# Side-chain recognition between a minibinder and a UspA domain protein

Target, a UspA domain protein from Methanomicrobiaceae: MLRKILVACDGSLQSEKALIAAIEDCMAEDSELHIVHIMNIKKFSAIDSESSYDGVESPHDISRKFLEKNRDETVNMIDRVCRGRDMIYTLHVKGGDPRHEIIDLAAETSADLIVMGSTGKGLGSRILLGSVSAYVSVHSPVSALIVK

Starting binder, 94 residues: QSLKEIMYERYQEALKEFNNFEKEAEKIKNDKKRKRILKTIKHAKKKFIDSYNELMKAVDNGELSEPDAIETFLDIIETAEALFILLALLLAQA

This is the structural model for those sequences.
Amino acid sequence: MLRKILVACDGSLQSEKALIAAIEDCMAEDSELHIVHIMNIKKFSAIDSESSYDGVESPHDISRKFLEKNRDETVNMIDRVCRGRDMIYTLHVKGGDPRHEIIDLAAETSADLIVMGSTGKGLGSRILLGSVSAYVSVHSPVSALIVK
Amino acid sequence: QSLKEIMYERYQEALKEFNNFEKEAEKIKNDKKRKRILKTIKHAKKKFIDSYNELMKAVDNGELSEPDAIETFLDIIETAEALFILLALLLAQA
């Protein structure tokens, strides 16, 4: 059974670096590549229930468009990186909490390694490790490679 | 500087940003837009404060390991920062 690597991508520079590192590892050890993007719908829940009025976009609509744009940009980056290296991959796009969804998908696919960037999109320079990578580092049942 | 002191400083910085959004929203001339956007900001601010207070309560009660407390704190801050982007977009439409 081929070794399976799961890469989490959120469209950040760090996630692109993580994807490239995972591809290099797959080529070195002949591995099956899985890539996941989580649309973090829970992050905007504090304002997600507000409705629109008088031609102003609702917070829900703005947050949805923001998540969809990030998804599309991330999928486009994945496609460019993988096709430029002739890498075959399986893409998973899910909604939910990335902390839980990444670990759950690793179990579902029987991944041997999780690869992800140290920080995600939108984090300031003062943060060396984001909440998702911190959570995966503590709770993952499989090895995790955190790419800086 | 202790972990709790670092968390409090970061919490205060985010709280200041929520307060700045409130000040900007108060300047909106359209009464319905102003009230709507203020309600949105105040709700988000309250949830941020409540989340921080719940975290600190769990830390004070010894209910979380240090790594779990740090992870939870990072999530609270990252959520606030994502909301600031959305709130800025809301204000730009007003």
């Amino acid at each position: 059974m081929l070794r399976k690597i799961l890469v989490a991508c959120d469209g950040s520079l760090q996630s692109e670096k993580a994807l490239i590192a995972a591809i290099e590892d797959c080529m070195a050890e002949d591995s099956e590549l899985h890539i996941v993007h989580i649309m973090n719908i829970k992050k905007f829940s504090a304002i997600d229930s507000e409705s629109s009025y008088d031609g102003v976009e609702s917070p829900h609509d703005i947050s949805r468009k923001f998540l969809e744009k990030n998804r599309d940009e991330t999928v486009n980056m994945i496609d460019r990186v993988c096709r430029g290296r002739d890498m075959i991959y399986t893409l998973h796009v899910k909604g939910g909490d990335p902390r839980h969804e990444i670990i759950d998908l690793a179990a579902e696919t029987s991944a041997d390694l999780i690869v992800m960037g140290s920080t995600g999109k939108g984090l300031g320079s003062r943060i060396l490790l984001g909440s998702v990578s911190a959570y995966v580092s503590v709770h993952s049942p499989v090895s995790a490679l955190i790419v800086k | 500087q202790s972990l709790k002191e670092i968390m409090y400083e970061r919490y205060q910085e985010a709280l200041k940003e929520f307060n700045n959004f409130e000040k900007e929203a108060e300047k909106i001339k359209n009464d319905k837009k102003r009230k709507r956007i203020l309600k949105t900001i105040k709700h988000a601010k309250k949830k941020f404060i409540d989340s921080y207070n719940e975290l600190m309560k769990a830390v004070d009660n010894g209910e979380l390991s240090e790594p779990d407390a740090i992870e939870t704190f990072l999530d609270i801050i990252e959520t606030a920062e994502a909301l600031f982007i959305l709130l800025a977009l809301l204000l730009a439409q007003a």

The binder's third helix lay across a site with two chemical characters. Target residues Phe44, Ile47, Pro59, Ile62 and Phe66 formed a nonpolar patch, while Arg99 and Ser131 offered polar partners. The second helix met the target loop running through Ala46, Tyr53 and Val56.

All structures and effects below came from computational prediction, not measurement. Each variant was compared with the reference, the best design up to that point.

## 1. E81Q

E81Q was predicted to be neutral and was not kept. Binder Glu81 only grazed target Gly122, Leu123 and Gly124, and glutamine grazed Leu123 alone. The charge at this peripheral position appeared to matter little.

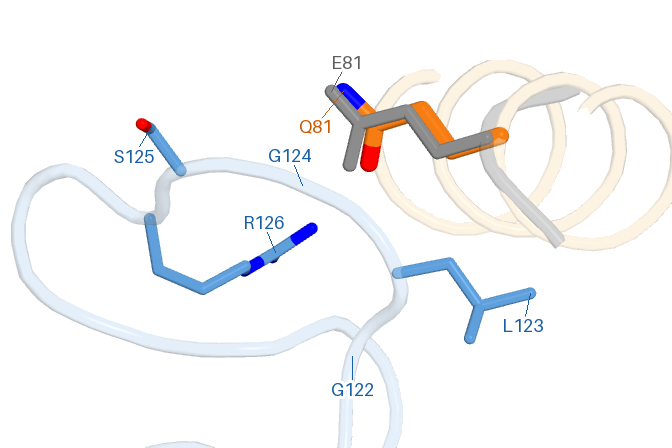
E81Q near target Gly122 to Arg126, with the old side chain gray, the new one orange and target residues blue. Here and below, any dashes link polar atoms that lie close in one sampled model; some don't hold up in repeat predictions, and the text doesn't count them.

## 2. I85M

I85M left predicted binding about the same. Methionine rested against target Phe66, which isoleucine had scarcely reached, but the added contact brought no evident advantage. Ile85 stayed.

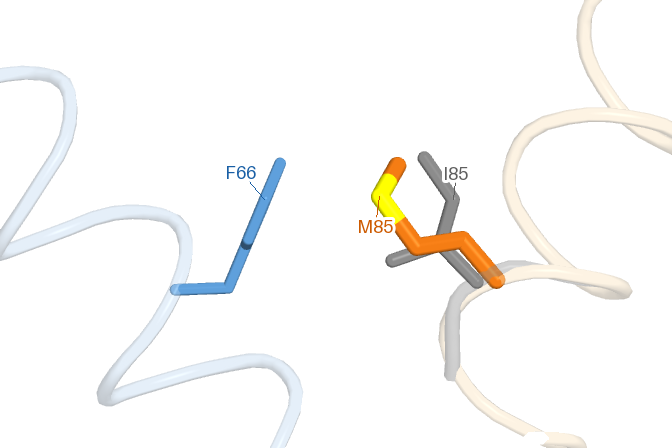
I85M beside target Phe66.

## 3. L86I

The L86I variant was predicted to bind much more tightly and became the reference. Leucine had contacted target Phe44, Ile47, Pro59 and Ser63. Isoleucine exchanged Pro59 for Ile62 and Phe66, and neighboring binder Ile85 also settled against Phe66. Since the two side chains are isomers, the gain probably reflected shape, with branching nearer the backbone suiting this patch.

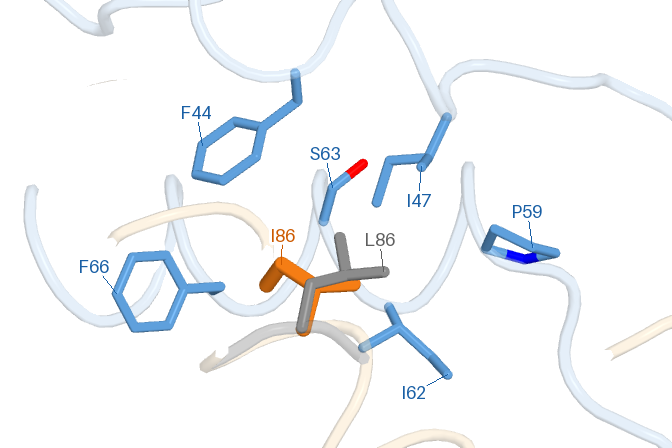
L86I among target Phe44, Ile47, Ile62 and Phe66.

## 4. I86M and L90M

Together, I86M and L90M were computed to be strongly unfavorable and were dropped. Binder Ile86 had occupied the nonpolar patch, with Leu90 alongside on target Pro59 and Ile62. The variant could not be placed reliably, so its contacts offered no explanation, and neither edit could be blamed alone.

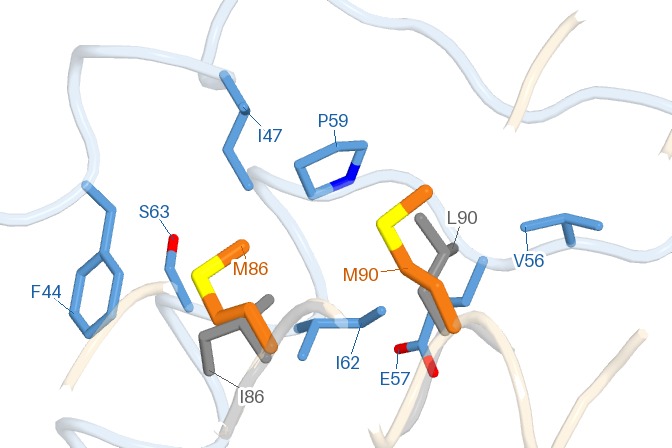
I86M and L90M with target Phe44, Ile47, Pro59 and Ile62.

## 5. Q93V

Q93V was predicted to be deleterious. Near the end of helix 3, binder Gln93 had hydrogen-bonded to target Glu57, whereas the shorter, nonpolar valine found no stable partner. The binder also shifted, gaining contacts with target Asp54, Arg126 and Ile127 and losing others with Ala46 and His139, so the cost may not have been purely local.

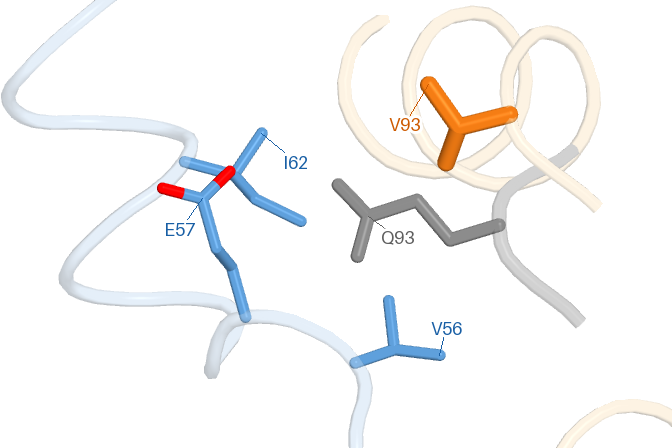
Q93V near target Val56, Glu57 and Ile62.

## 6. T79D

With T79D, the design was predicted to bind more weakly. Aspartate preserved threonine's packing against target Lys43 and added a salt bridge to Lys42. Elsewhere, binder His43 lost its packing against target Ala46, and binder Gln93 its bond to Glu57. These losses, or the cost of stripping water from a carboxylate, may have outweighed the new attraction.

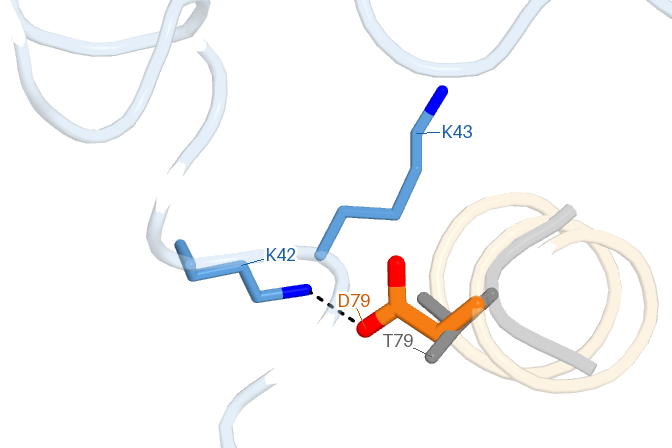
T79D beside target Lys42 and Lys43.

## 7. Q93M

Q93M was computed to be unfavorable. Methionine, similar to glutamine in length, reached target Glu57 but did not hydrogen-bond to it. As with valine, contacts with target Ala46 and His139 were lost. Reach alone seemed insufficient.

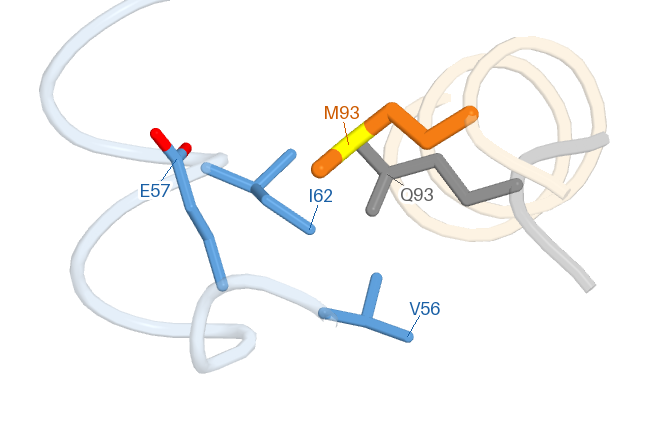
Q93M with target Val56, Glu57 and Ile62.

## 8. R10I

R10I, in helix 1, was predicted to be deleterious. Arginine had only brushed target Arg126 and Ile127, and isoleucine brushed Arg126. These marginal contacts did not explain the result.

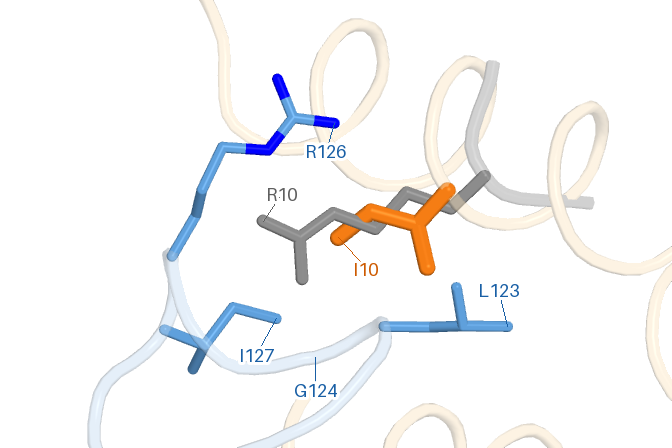
R10I near target Arg126 and Ile127.

## 9. R36Y and A44L

The helix 2 pair R36Y and A44L was predicted to be beneficial, and both edits entered the reference. Tyrosine kept arginine's contact with target Tyr53 and added Ser52. Leucine pressed against target Ala46 and Ile47, which the small alanine had hardly reached. This comparison alone could not divide the credit.

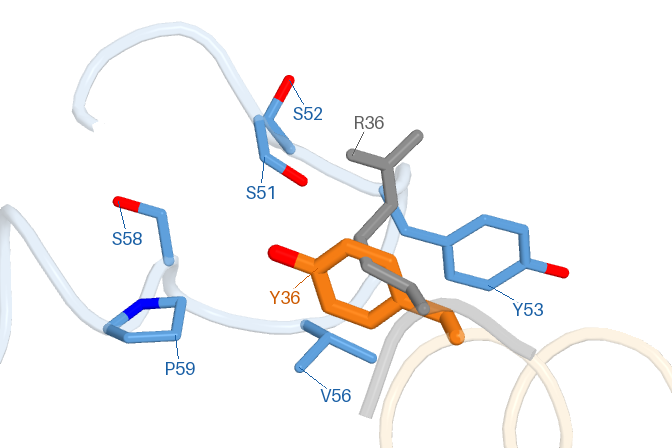
R36Y beside target Ser51, Ser52 and Tyr53.

## 10. Y36R

The reversal Y36R was predicted to be neutral. Arginine gave up target Ser52 but still lay against Tyr53. Because binder Leu44 remained, this pointed to A44L and its added nonpolar packing as the main source of the preceding gain. The reference kept Tyr36.

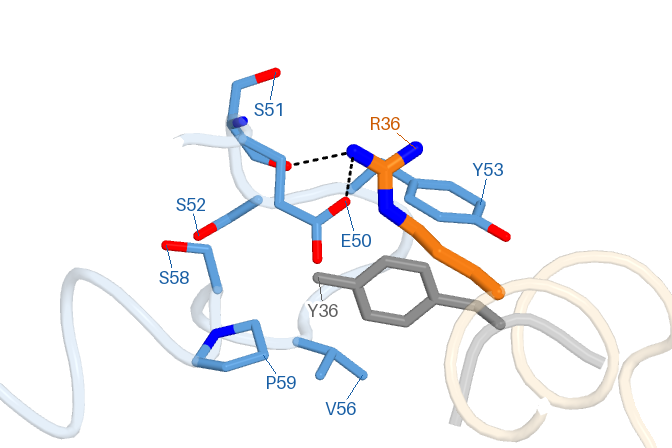
Y36R along target Glu50 to Tyr53.

## 11. K33L

K33L was computed to be favorable and was carried forward. On helix 2, lysine had contacted target Tyr53 and Val56, while leucine contacted only Tyr53. An uncharged side chain may have suited this aromatic neighbor better, even with less reach.

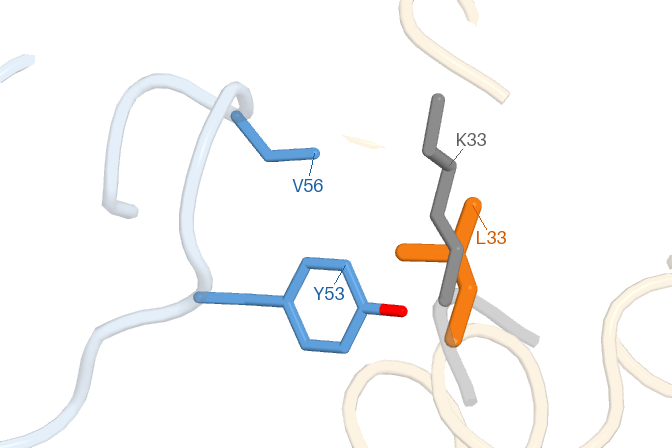
K33L next to target Tyr53 and Val56.

## 12. Q93Y

The Q93Y variant was predicted to bind more weakly. In this reference, glutamine lay against target Val56 and Glu57 and bonded to the Glu57 backbone. Tyrosine also hydrogen-bonded to Glu57 and reached Ile62, but lost the backbone bond and Val56. Taken with valine and methionine, this suggested a need for glutamine's combination of slim shape and polar tip.

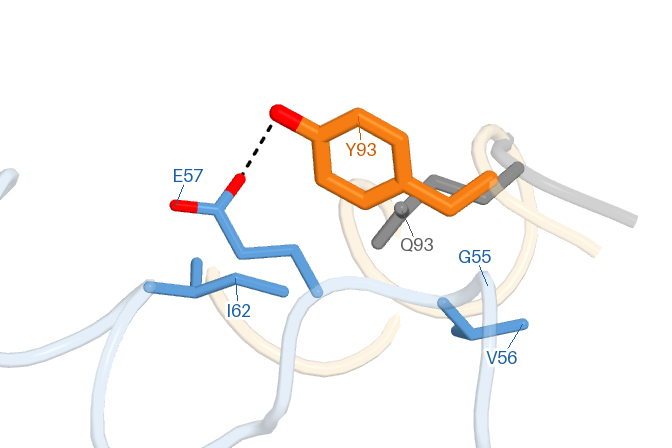
Q93Y among target Val56, Glu57 and Ile62.

## 13. E78R

E78R was predicted to be strongly deleterious. Binder Glu78, midway along helix 3, had nestled against target Leu123 and Ser131, hydrogen-bonding to the serine's backbone and side chain. Arginine, longer and positively charged, lost both bonds and made only glancing contacts.

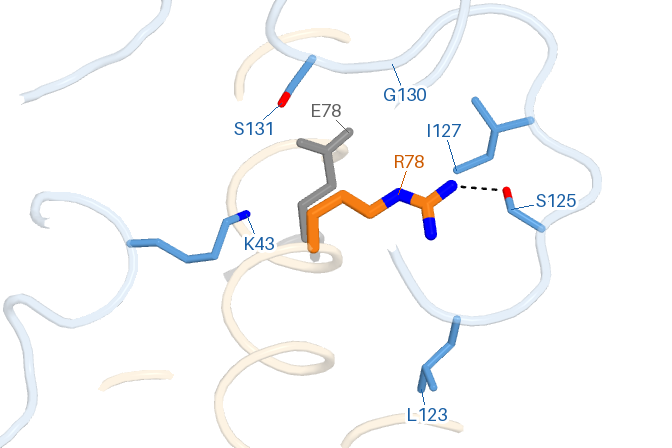
E78R near target Lys43, Leu123, Ile127 and Ser131.

## 14. E78F

E78F was computed to be highly unfavorable. Phenylalanine lay against target Leu123, Ile127, Gly130 and Ser131 but could not reproduce glutamate's hydrogen bonds. Both replacements thus implied that this site required an acceptor, for which packing was no substitute.

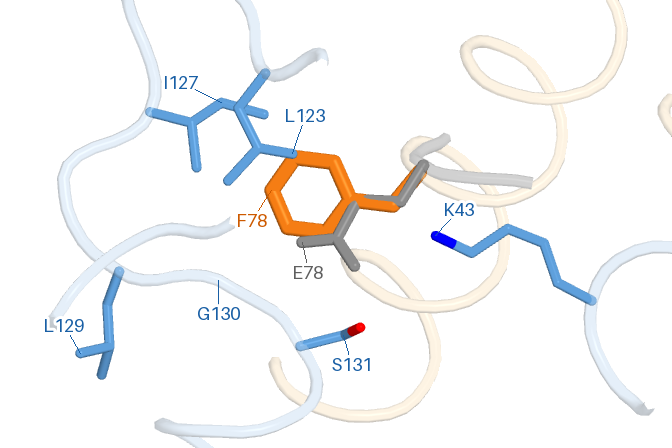
E78F with target Leu123, Ile127, Gly130 and Ser131.

## 15. L90Q

L90Q was predicted to weaken binding. Glutamine retained leucine's contacts with target Pro59 and Ile62, added Val56 and bonded to the Glu57 backbone. Placing a polar amide against nonpolar side chains plausibly cost more than the bond returned.

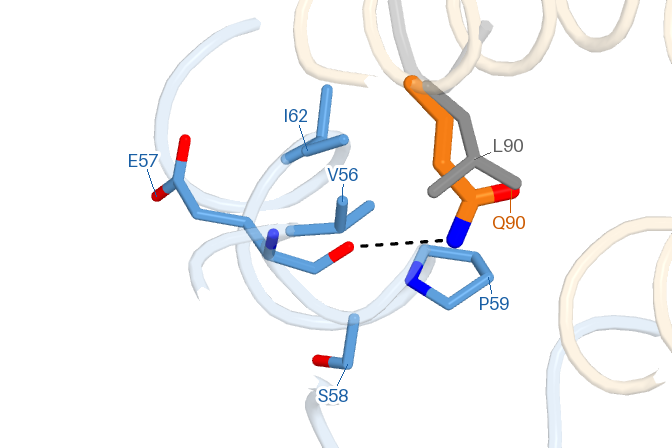
L90Q among target Val56, Glu57, Pro59 and Ile62.

## 16. L90Y

For L90Y, the computed effect was strongly unfavorable. Tyrosine kept leucine's partners, target Pro59 and Ile62, and also reached Val56. Its bulky ring and hydroxyl probably fitted poorly where a compact aliphatic group had sat.

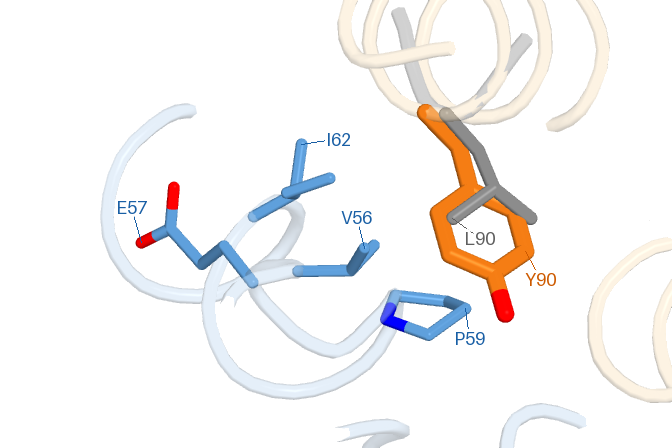
L90Y beside target Val56, Pro59 and Ile62.

## 17. H43W and D75Y

Combining H43W and D75Y was predicted to be neutral, and neither was kept. Tryptophan preserved histidine's hydrogen bond to the backbone of target Ala46. Tyrosine gave up aspartate's salt bridges to target Lys42 and Arg99, but bonded to the Lys42 backbone and stayed against Arg99. The bridges seemed replaceable, although the edits could have offset each other.

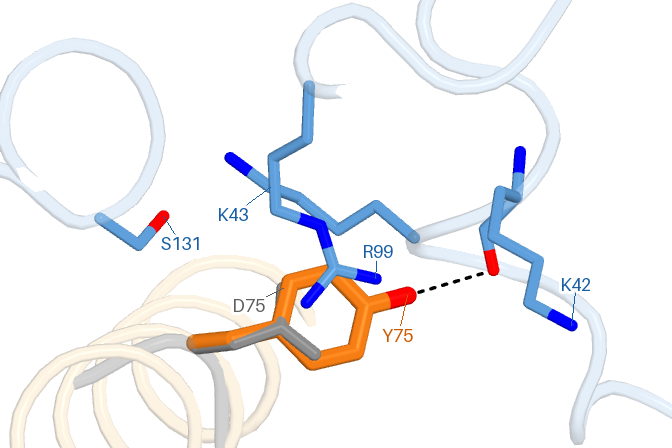
D75Y near target Lys42 and Arg99.

## 18. H43I

H43I was computed to be neutral, leaving the reference unchanged. Isoleucine lost the backbone bond to target Ala46 and made no lasting contact, suggesting that this bond contributed little.

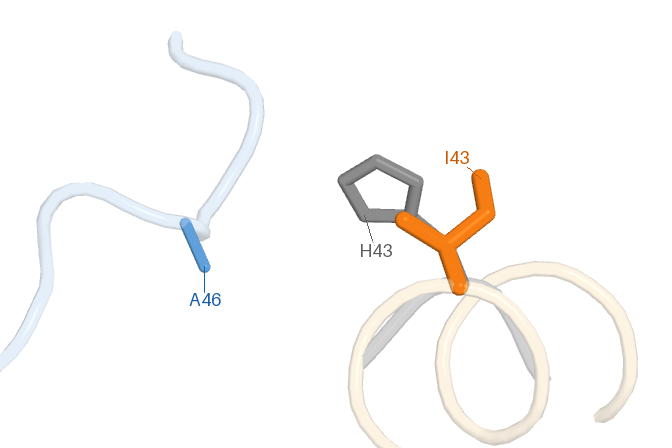
H43I beside target Ala46.

## The final design and the target's preferences

The best design carried K33L, R36Y, A44L and L86I, and was predicted to bind much more tightly than the start.

Final binder: QSLKEIMYERYQEALKEFNNFEKEAEKIKNDKLRKYILKTIKHLKKKFIDSYNELMKAVDNGELSEPDAIETFLDIIETAEALFIILALLLAQA

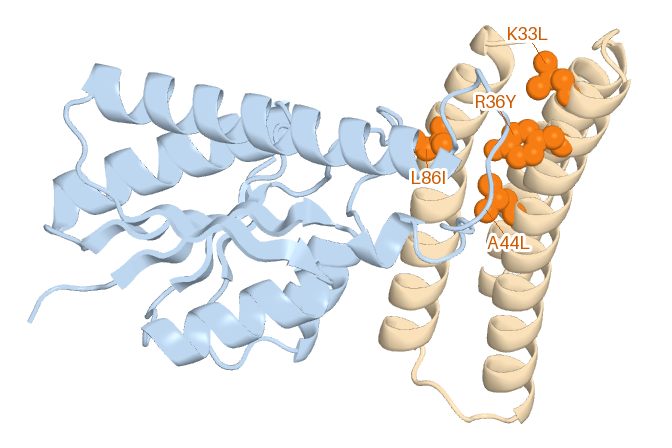
The final complex, with the target pale blue, the binder pale orange and side chains differing from the start as orange spheres.

The predictions favored two anchors on binder helix 3: a glutamate at 78, accepting hydrogen bonds from target Ser131, and the branched aliphatic pair Ile86 and Leu90 on the nonpolar patch. Glutamine was preferred at binder position 93, beside target Glu57. On helix 2, they favored leucines at 33 and 44, the first against target Tyr53 and the second against Ala46 and Ile47. Binder positions 36, 43, 81 and 85 tolerated the alternatives tried.

The changes to avoid in the binder, by these predictions, were arginine or phenylalanine at 78, polar or aromatic groups at 90, paired methionines at 86 and 90, aspartate at 79, isoleucine at 10 and replacement of Gln93. Matching local shape and polarity appeared to count for more than adding contacts.